# Nanobody mutations against an HhH-GPD family protein

The target is an HhH-GPD family protein from Candidatus Kaiserbacteria.

Target sequence: MPWRRTKDPYRILVSEVMLQQTQVSRVSKKYREFLNAYPAVRTLAKAPLADVLRVWSGLGYNRRAKFLYDAAKK

Starting nanobody, numbered sequentially along the chain: QVQLQESGGGLVQPGGSLRLSCAASGSIDSFLVMGWYRQDPGKGRELVALINASGGTLYAGSVKGRFTISRDNAKNTVYLEMSSLKPEDTAVYYCNALRLDPSDGLEQFWGQGTQVTVSS

Folding the sequences together gives this model.
């Protein structure tokens, strides 16, 4: 699992949030897609929320995406 | 250097309640996310709850409806209010905080942990 051995706190945060209420098998693909699109917290902060939600699509529970987005906007 | 100090752990009967506190040595306004993790001996740390600077919260499914995370910026403290405690909630609970570092990454801080034991 790509998130188990990283020490990057941003990547860890993304994976922990995705794993809430989502099966591990579904998270692996979306984790890579999300981090390819938003490789750093500042990249996520600059994105329109609508784009973040489109990348999140398929995971469900959009409150998790909003949580990450609002944290990054600070 | 930011330091996180947990308190409030202890021994409680099933169905009981505890309030954990995590006091930061500096302003918590600078943290993008704070939260609580827990760990049994020999296992990895498990997410319990997160709170972001806007007051948004997330909970692990196993604690949702029973635990409440909150923050008090004036006291530089994050709380975990635990109710309806079960033996499976027994663990060392760790406070965690994430702050933007100068390289646009995230700097991570951990507390020392506080033991919660729910004895049947």
């Amino acid at each position: 699992m790509p998130w188990r051995r990283t020490k990057d706190p941003y990547r860890i945060l993304v994976s922990e949030v995705m794993l809430q209420q989502t099966q591990v098998s579904r998270v692996s693909k979306k984790y890579r897609e999300f981090l390819n699109a938003y490789p750093a917290v500042r990249t996520l902060a600059k994105a329109p929320l609508a784009d973040v939600l489109r990348v999140w699509s398929g995971l469900g529970y959009n409150r998790r995406a909003k949580f990450l987005y609002d944290a990054a906007k600070k | 250097q930011v330091q996180l100090q947990e308190s409030g752990g202890g021994l409680v009967q099933p169905g009981g309640s505890l309030r954990l506190s995590c006091a930061a040595s500096g302003s918590i306004d600078s943290f993008l996310v704070m939260g609580w993790y827990r760990q049994d001996p020999g296992k990895g740390r498990e997410l319990v709850a997160l709170i972001n600077a806007s007051g948004g919260t997330l909970y692990a499914g196993s604690v949702k409806g029973r635990f409440t995370i909150s923050r008090d910026n004036a006291k530089n403290t994050v709380y975990l209010e635990m109710s309806s405690l079960k033996p499976e909630d027994t663990a060392v609970y760790y406070c965690n905080a994430l702050r933007l570092d100068p390289s646009d990454g995230l700097e991570q801080f951990w507390g020392q942990g506080t033991q919660v034991t729910v004895s049947s």

All structures and binding outcomes described here are computed rather than measured.

1. The starting nanobody is the first template, meaning the best design so far, and it receives N52->R. Binder N52, in CDR2, hydrogen-bonds to the backbone of target F67 and rests against target F67 and A71. The variant's predicted affinity is far lower than the template's. It has no reliable modelled position on the target, plausibly because arginine is too long to reproduce asparagine's close fit against the helix. N52 stays.

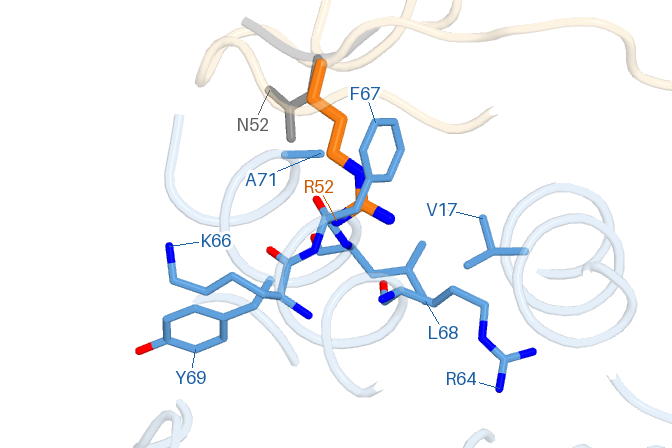
N52->R laid onto the template's pose near target F67 and A71, with the old side chain gray, the new one orange and target residues blue. Each close-up shows one of several predicted models, with close polar atoms joined by dashes; the text counts only contacts that most of the models share.

2. In G56->Q + L106->M, the CDR2 glycine only grazes target F67, while the CDR3 leucine lies against target P9, Y10 and V41. The pair is predicted to strengthen binding, and this design becomes the template. Binder Q56 touches target D70 and hydrogen-bonds to it, while M106 keeps target Y10 and V41 but loses P9. The added hydrogen bond is an attractive explanation, although neither mutation is tested alone.

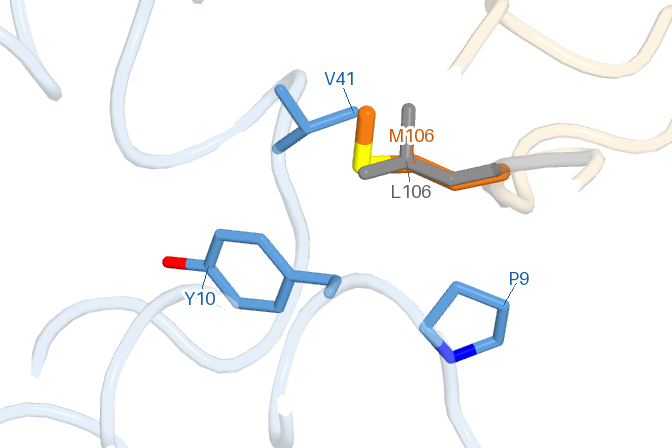
L106->M beside target P9, Y10 and V41.

3. Q56->L + L58->R changes the CDR2 glutamine bonded to target D70 and a nearby leucine that sits against target V17, R64 and F67. The variant is computed to bind much less strongly than the template, which is retained. No dependable complex emerges. Leucine cannot make the glutamine's hydrogen bond, and arginine brings charge to a largely nonpolar patch, so either mutation could contribute.

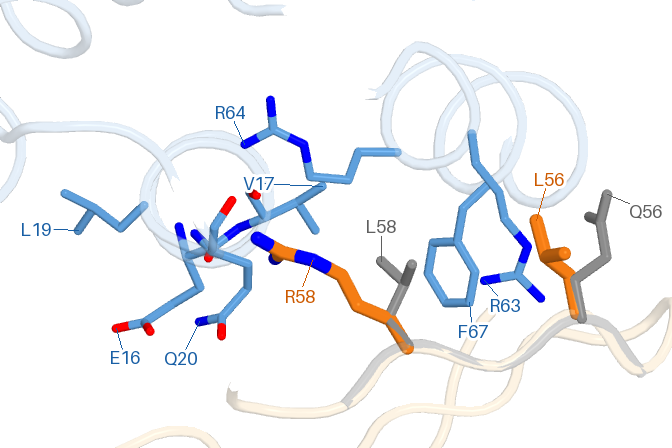
Q56->L + L58->R laid onto the template's pose, near target V17, R63, R64 and F67.

4. M106->K replaces the CDR3 methionine that contacts target Y10 and V41. The prediction flags it as probably far looser than the template. The binder's placement becomes uncertain. Lysine is long and flexible like methionine, but its charged tip is likely costly to bury on a surface that accepts both leucine and methionine. M106 is kept.

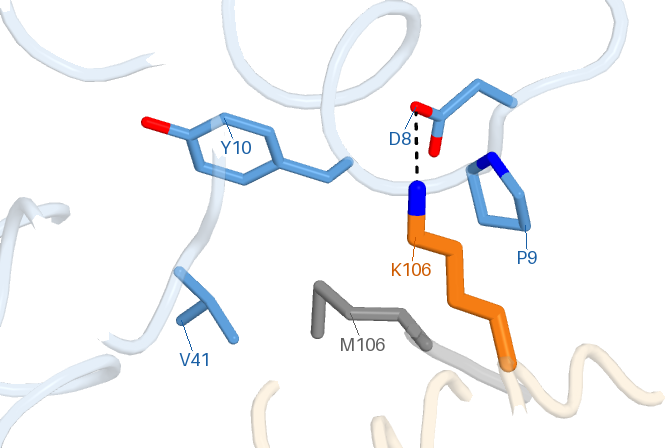
M106->K with target D8, P9, Y10 and V41.

5. L58->E puts an acid where the CDR2 leucine meets target V17, R64 and F67. With this mutation, predicted binding weakens sharply, and the template stands. The variant has no trustworthy docked arrangement. Target R64 might look like a salt-bridge partner, but covering the neighbouring valine and phenylalanine with a hydrophobic side chain appears to matter more.

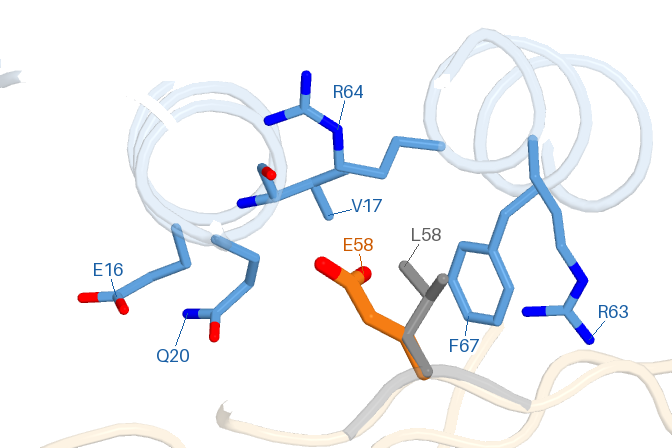
L58->E laid onto the template's pose among target V17, R63, R64 and F67.

6. N52->S shortens the CDR2 residue that touches target F67 and A71 and bonds to the F67 backbone. Seemingly, the variant's modelled affinity is lower than the template's. Serine still touches both residues but lacks the hydrogen bond. Binder Q56 also loses its bond to target D70, binder V33 leaves target L13, and binder K64 comes near the like-charged target R63. With both a longer and a shorter replacement faring worse, asparagine's reach seems well matched to this site, and it stays.

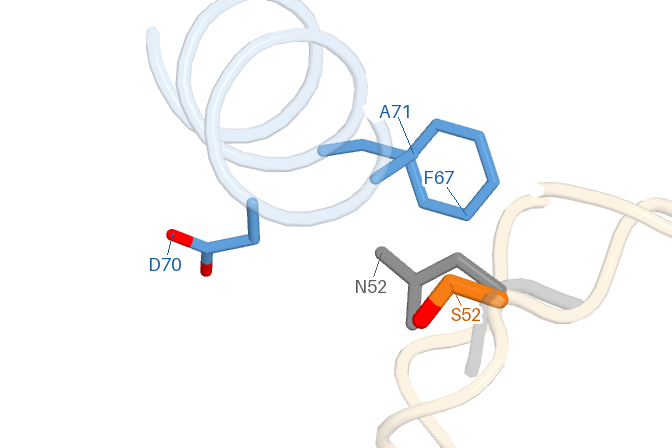
N52->S next to target F67, D70 and A71.

7. Y59->F removes the hydroxyl from a CDR2 tyrosine that only brushes target Q20. The mutation is predicted to leave binding about unchanged. Phenylalanine makes the same marginal contact, suggesting that the hydroxyl does little for the interface. The template keeps Y59.

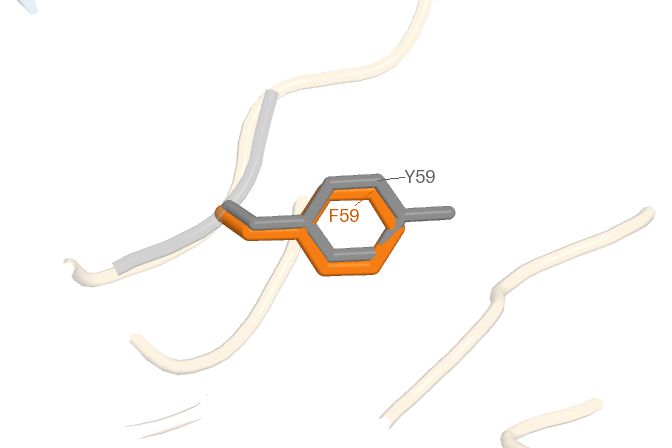
Y59->F, with no target residue close enough to be drawn.

8. F31->D exchanges an aromatic ring in CDR1, in only faint contact with target K74, for a small acid. The variant is expected to bind much less strongly than the template and is dropped. No clear binding mode is found, despite the opposite charge on the target lysine. The old contact does not explain so large a loss; perhaps the ring supports the shape of CDR1.

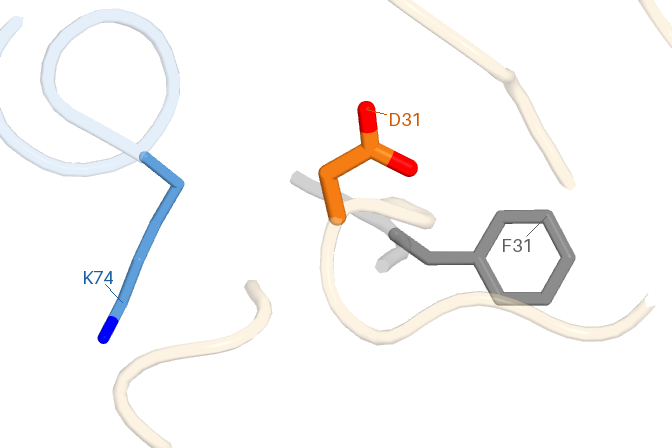
F31->D near target K74.

9. A53->V + L58->F enlarges two CDR2 side chains: the alanine against target K74 and the leucine against target V17, R64 and F67. Modelling flags the pair as probably much looser than the template, so neither is carried forward. The binder cannot be placed with confidence. Both replacements are hydrophobic, which suggests a problem of bulk or shape, but the loss cannot be assigned to one of them.

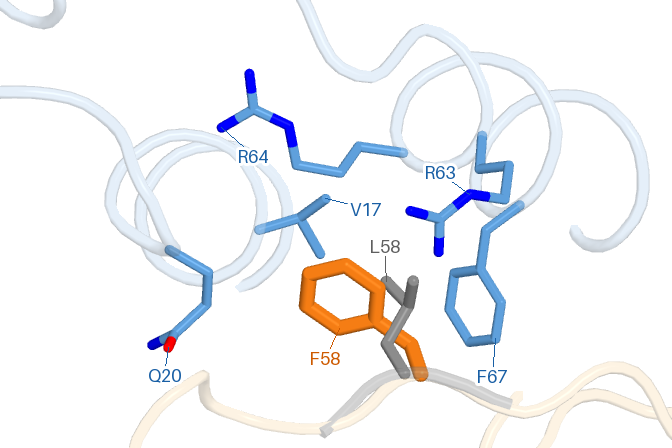
L58->F among target V17, Q20, R63, R64 and F67.

10. L32->F introduces a ring where the CDR1 leucine touches target A71 and K74. With this mutation, computed binding holds roughly steady. Binder F32 reaches target L13, V41, A71 and A72, while binder L50 picks up target L13 and binder M106 picks up target P9. However, the backbone hydrogen bond between binder D29 and target K74 disappears. The gains and the loss may cancel, and the template keeps L32.

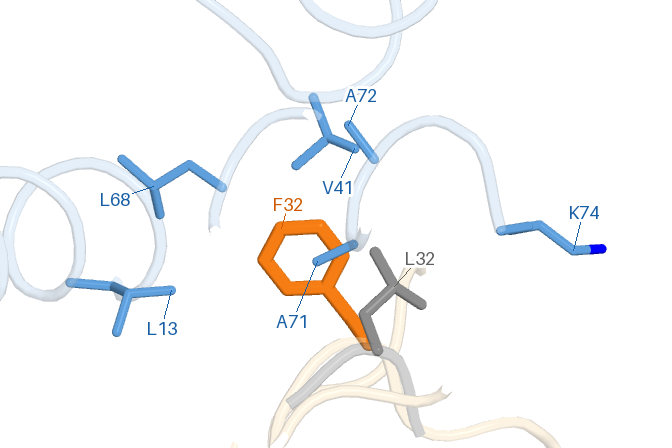
L32->F with target L13, V41, A71, A72 and K74.

11. L58->R now appears alone, replacing the CDR2 leucine that covers target V17, R64 and F67. Its predicted affinity is far lower than that of the template, which stays in place. No reliable complex forms in the model, so this mutation is enough to produce a loss like that of design 3. Since both charges fare badly here, the likely common cause is the loss of snug nonpolar packing, with repulsion from target R63 and R64 a possible extra cost for arginine.

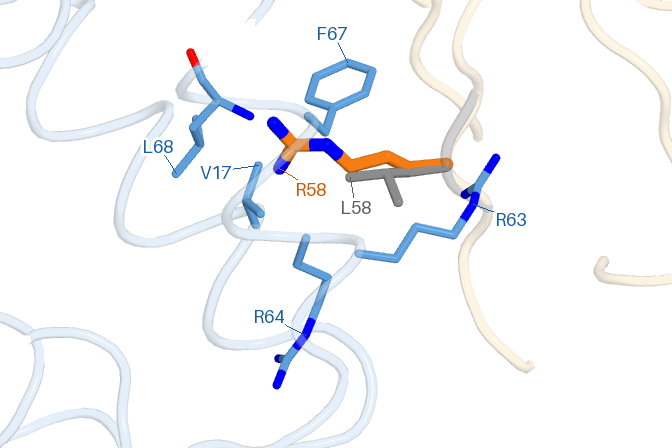
L58->R laid onto the template's pose beside target V17, R63, R64 and F67.

12. F31->G + L32->F alters adjacent CDR1 residues, the first just skimming target K74 and the second lying against target A71 and K74. The combination is predicted to weaken binding and is set aside. Here F32 has no stable target contact. Binder D29, V33 and N52 lose their contacts with target K74, L13 and A71, respectively. In exchange, binder A60 gains a backbone hydrogen bond to target Q20, and binder L98 and L100 reach target P9 and L13. Because L32->F alone is about neutral, the glycine is implicated, at least in this pairing, perhaps by making the loop too flexible.

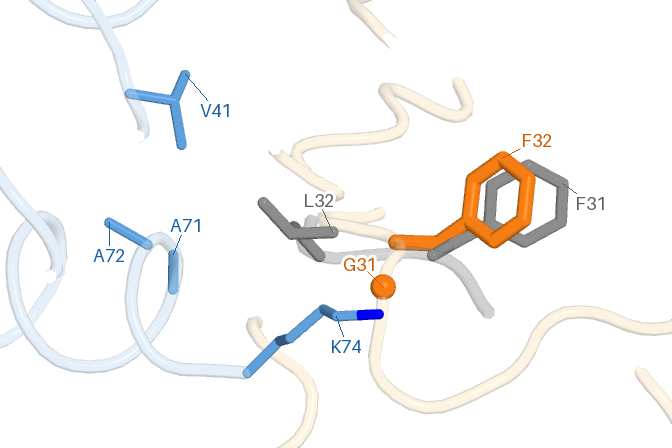
F31->G + L32->F with target V41, A71, A72 and K74.

13. L50->E places a carboxylate where a CDR2 leucine leans on target F67. The variant is modelled to bind less strongly than the template. It also docks differently, with binder E50 touching target P48 and L49 and hydrogen-bonding to the backbone of target L49 and A50. A charge probably suits the aromatic surface poorly, and the alternative contacts do not appear to compensate. L50 remains.

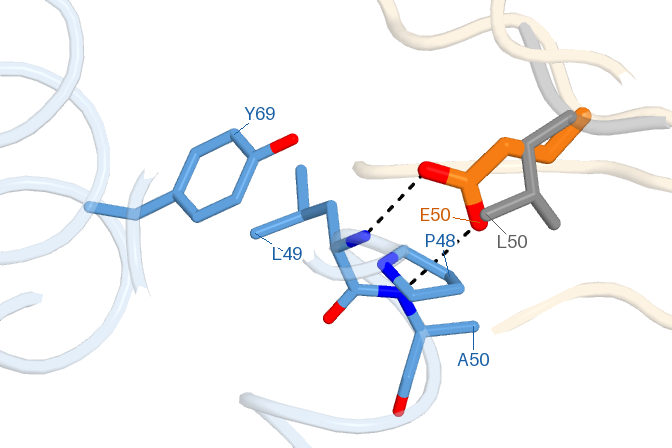
L50->E, with the template laid onto the variant's pose, near target P48, L49, A50 and Y69.

14. T57->Y enlarges a CDR2 residue that makes a backbone hydrogen bond with target R63. The prediction flags it as probably indistinguishable from the template. The tyrosine only grazes target F67, and the bond to R63 is no longer seen. That bond may therefore contribute little, but with no gain the template keeps T57.

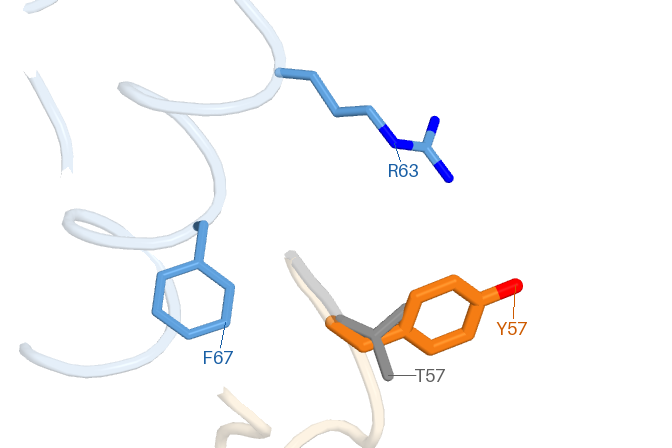
T57->Y near target R63 and F67.

15. L50->S substitutes a small polar residue for the CDR2 leucine on target F67. With serine here, predicted binding weakens greatly, and the template is unchanged. The model settles on no convincing placement. Together with the glutamate result, this suggests that the position needs a nonpolar side chain large enough to cover the target's ring.

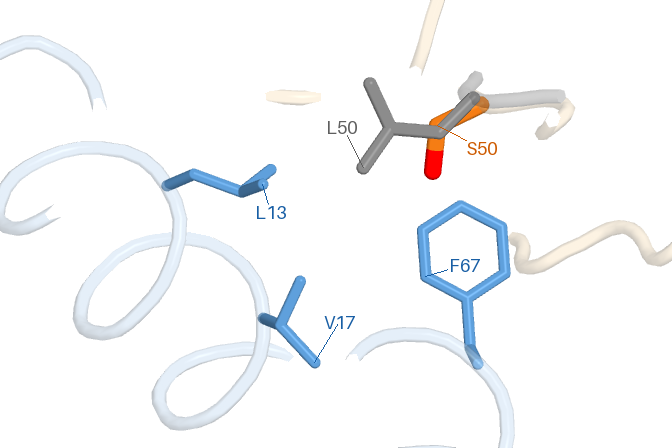
L50->S with target L13, V17 and F67.

16. L98->K puts a positive charge on a CDR3 position where leucine contacts target L13. The variant's predicted affinity is far higher than the template's, and it becomes the new template. K98 still lies against target L13, presumably through its hydrocarbon stem. Binder Y37, in the framework, gains a hydrogen bond to target E16, and binder M106 gains contact with target P9. Lysine may let the binder settle more favorably, and its charge may complement target E16, although no salt bridge is seen.

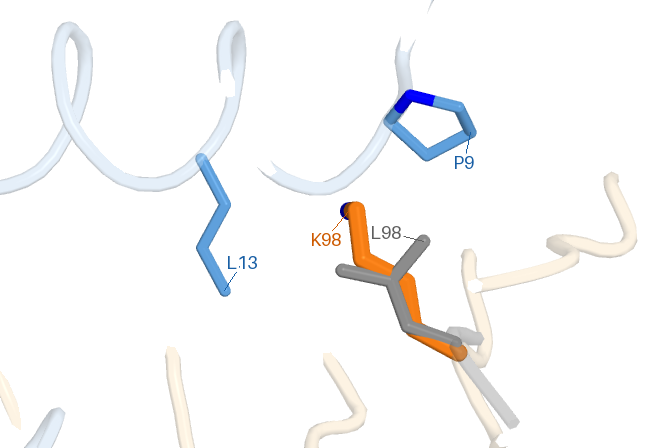
L98->K beside target P9 and L13.

17. G105->R adds a long basic side chain at a CDR3 position with no lasting target contact. The mutation is predicted to strengthen binding and joins the template. R105 has no lasting contact either, but binder L100 now rests on target V41. Direct contacts do not explain the gain; replacing a flexible glycine may favor a loop shape that presents its neighbours better.

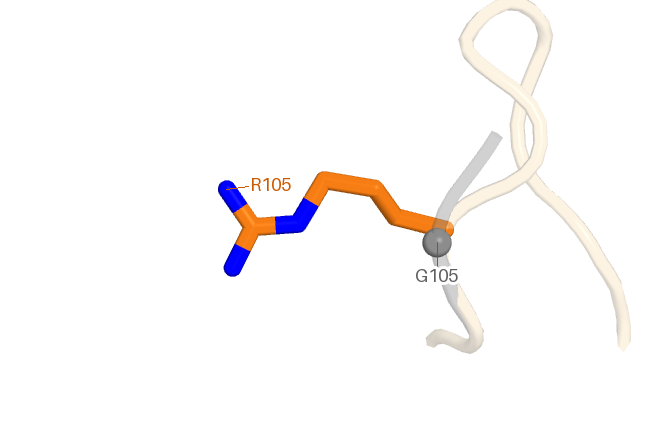
G105->R, with no target residue near enough to be shown.

The best design overall carries G56->Q + L98->K + G105->R + L106->M. It is predicted to bind far better than the starting nanobody, and its interface is modelled with confidence.

Final sequence: QVQLQESGGGLVQPGGSLRLSCAASGSIDSFLVMGWYRQDPGKGRELVALINASGQTLYAGSVKGRFTISRDNAKNTVYLEMSSLKPEDTAVYYCNAKRLDPSDRMEQFWGQGTQVTVSS

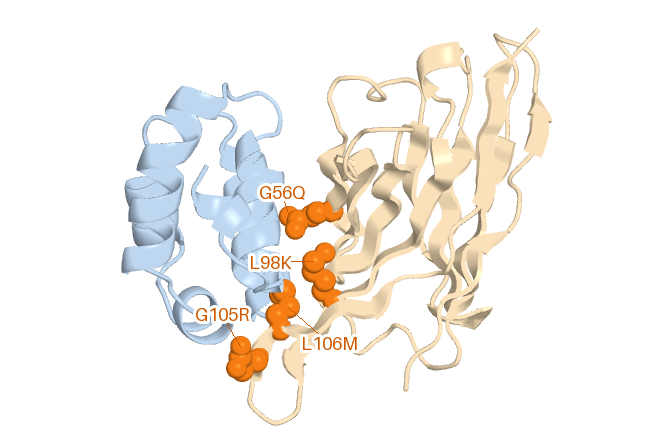
The whole final complex, with the target pale blue, the binder pale orange and the side chains that differ from the start as orange spheres.

The predictions favor a binder whose CDR2 fits closely around target F67. That means leucine at binder positions 50 and 58 for nonpolar packing, and asparagine at 52 to reach the target backbone. Glutamine at 56 adds a hydrogen bond to target D70, though its benefit is seen only together with M106. In CDR1, the predictions favor keeping F31, possibly for loop shape, while binder D29 and L32 engage target K74.

On the CDR3 side, they favor a hydrophobic residue at 106 against target Y10 and V41, and lysine at 98 against target L13, accompanied by the bond from binder Y37 to target E16. Arginine at 105 seems to help indirectly. Binder D104 forms a salt bridge with target R42, but its importance is untested.

The substitutions to avoid, by these predictions, are either charge at binder position 58, serine or glutamate at 50, arginine or serine at 52, lysine at 106, loss of the ring at 31, and added bulk at 53 and 58 together. The aromatic replacements tried singly at 32, 57 and 59 are tolerated but bring no predicted gain, even where they add contacts.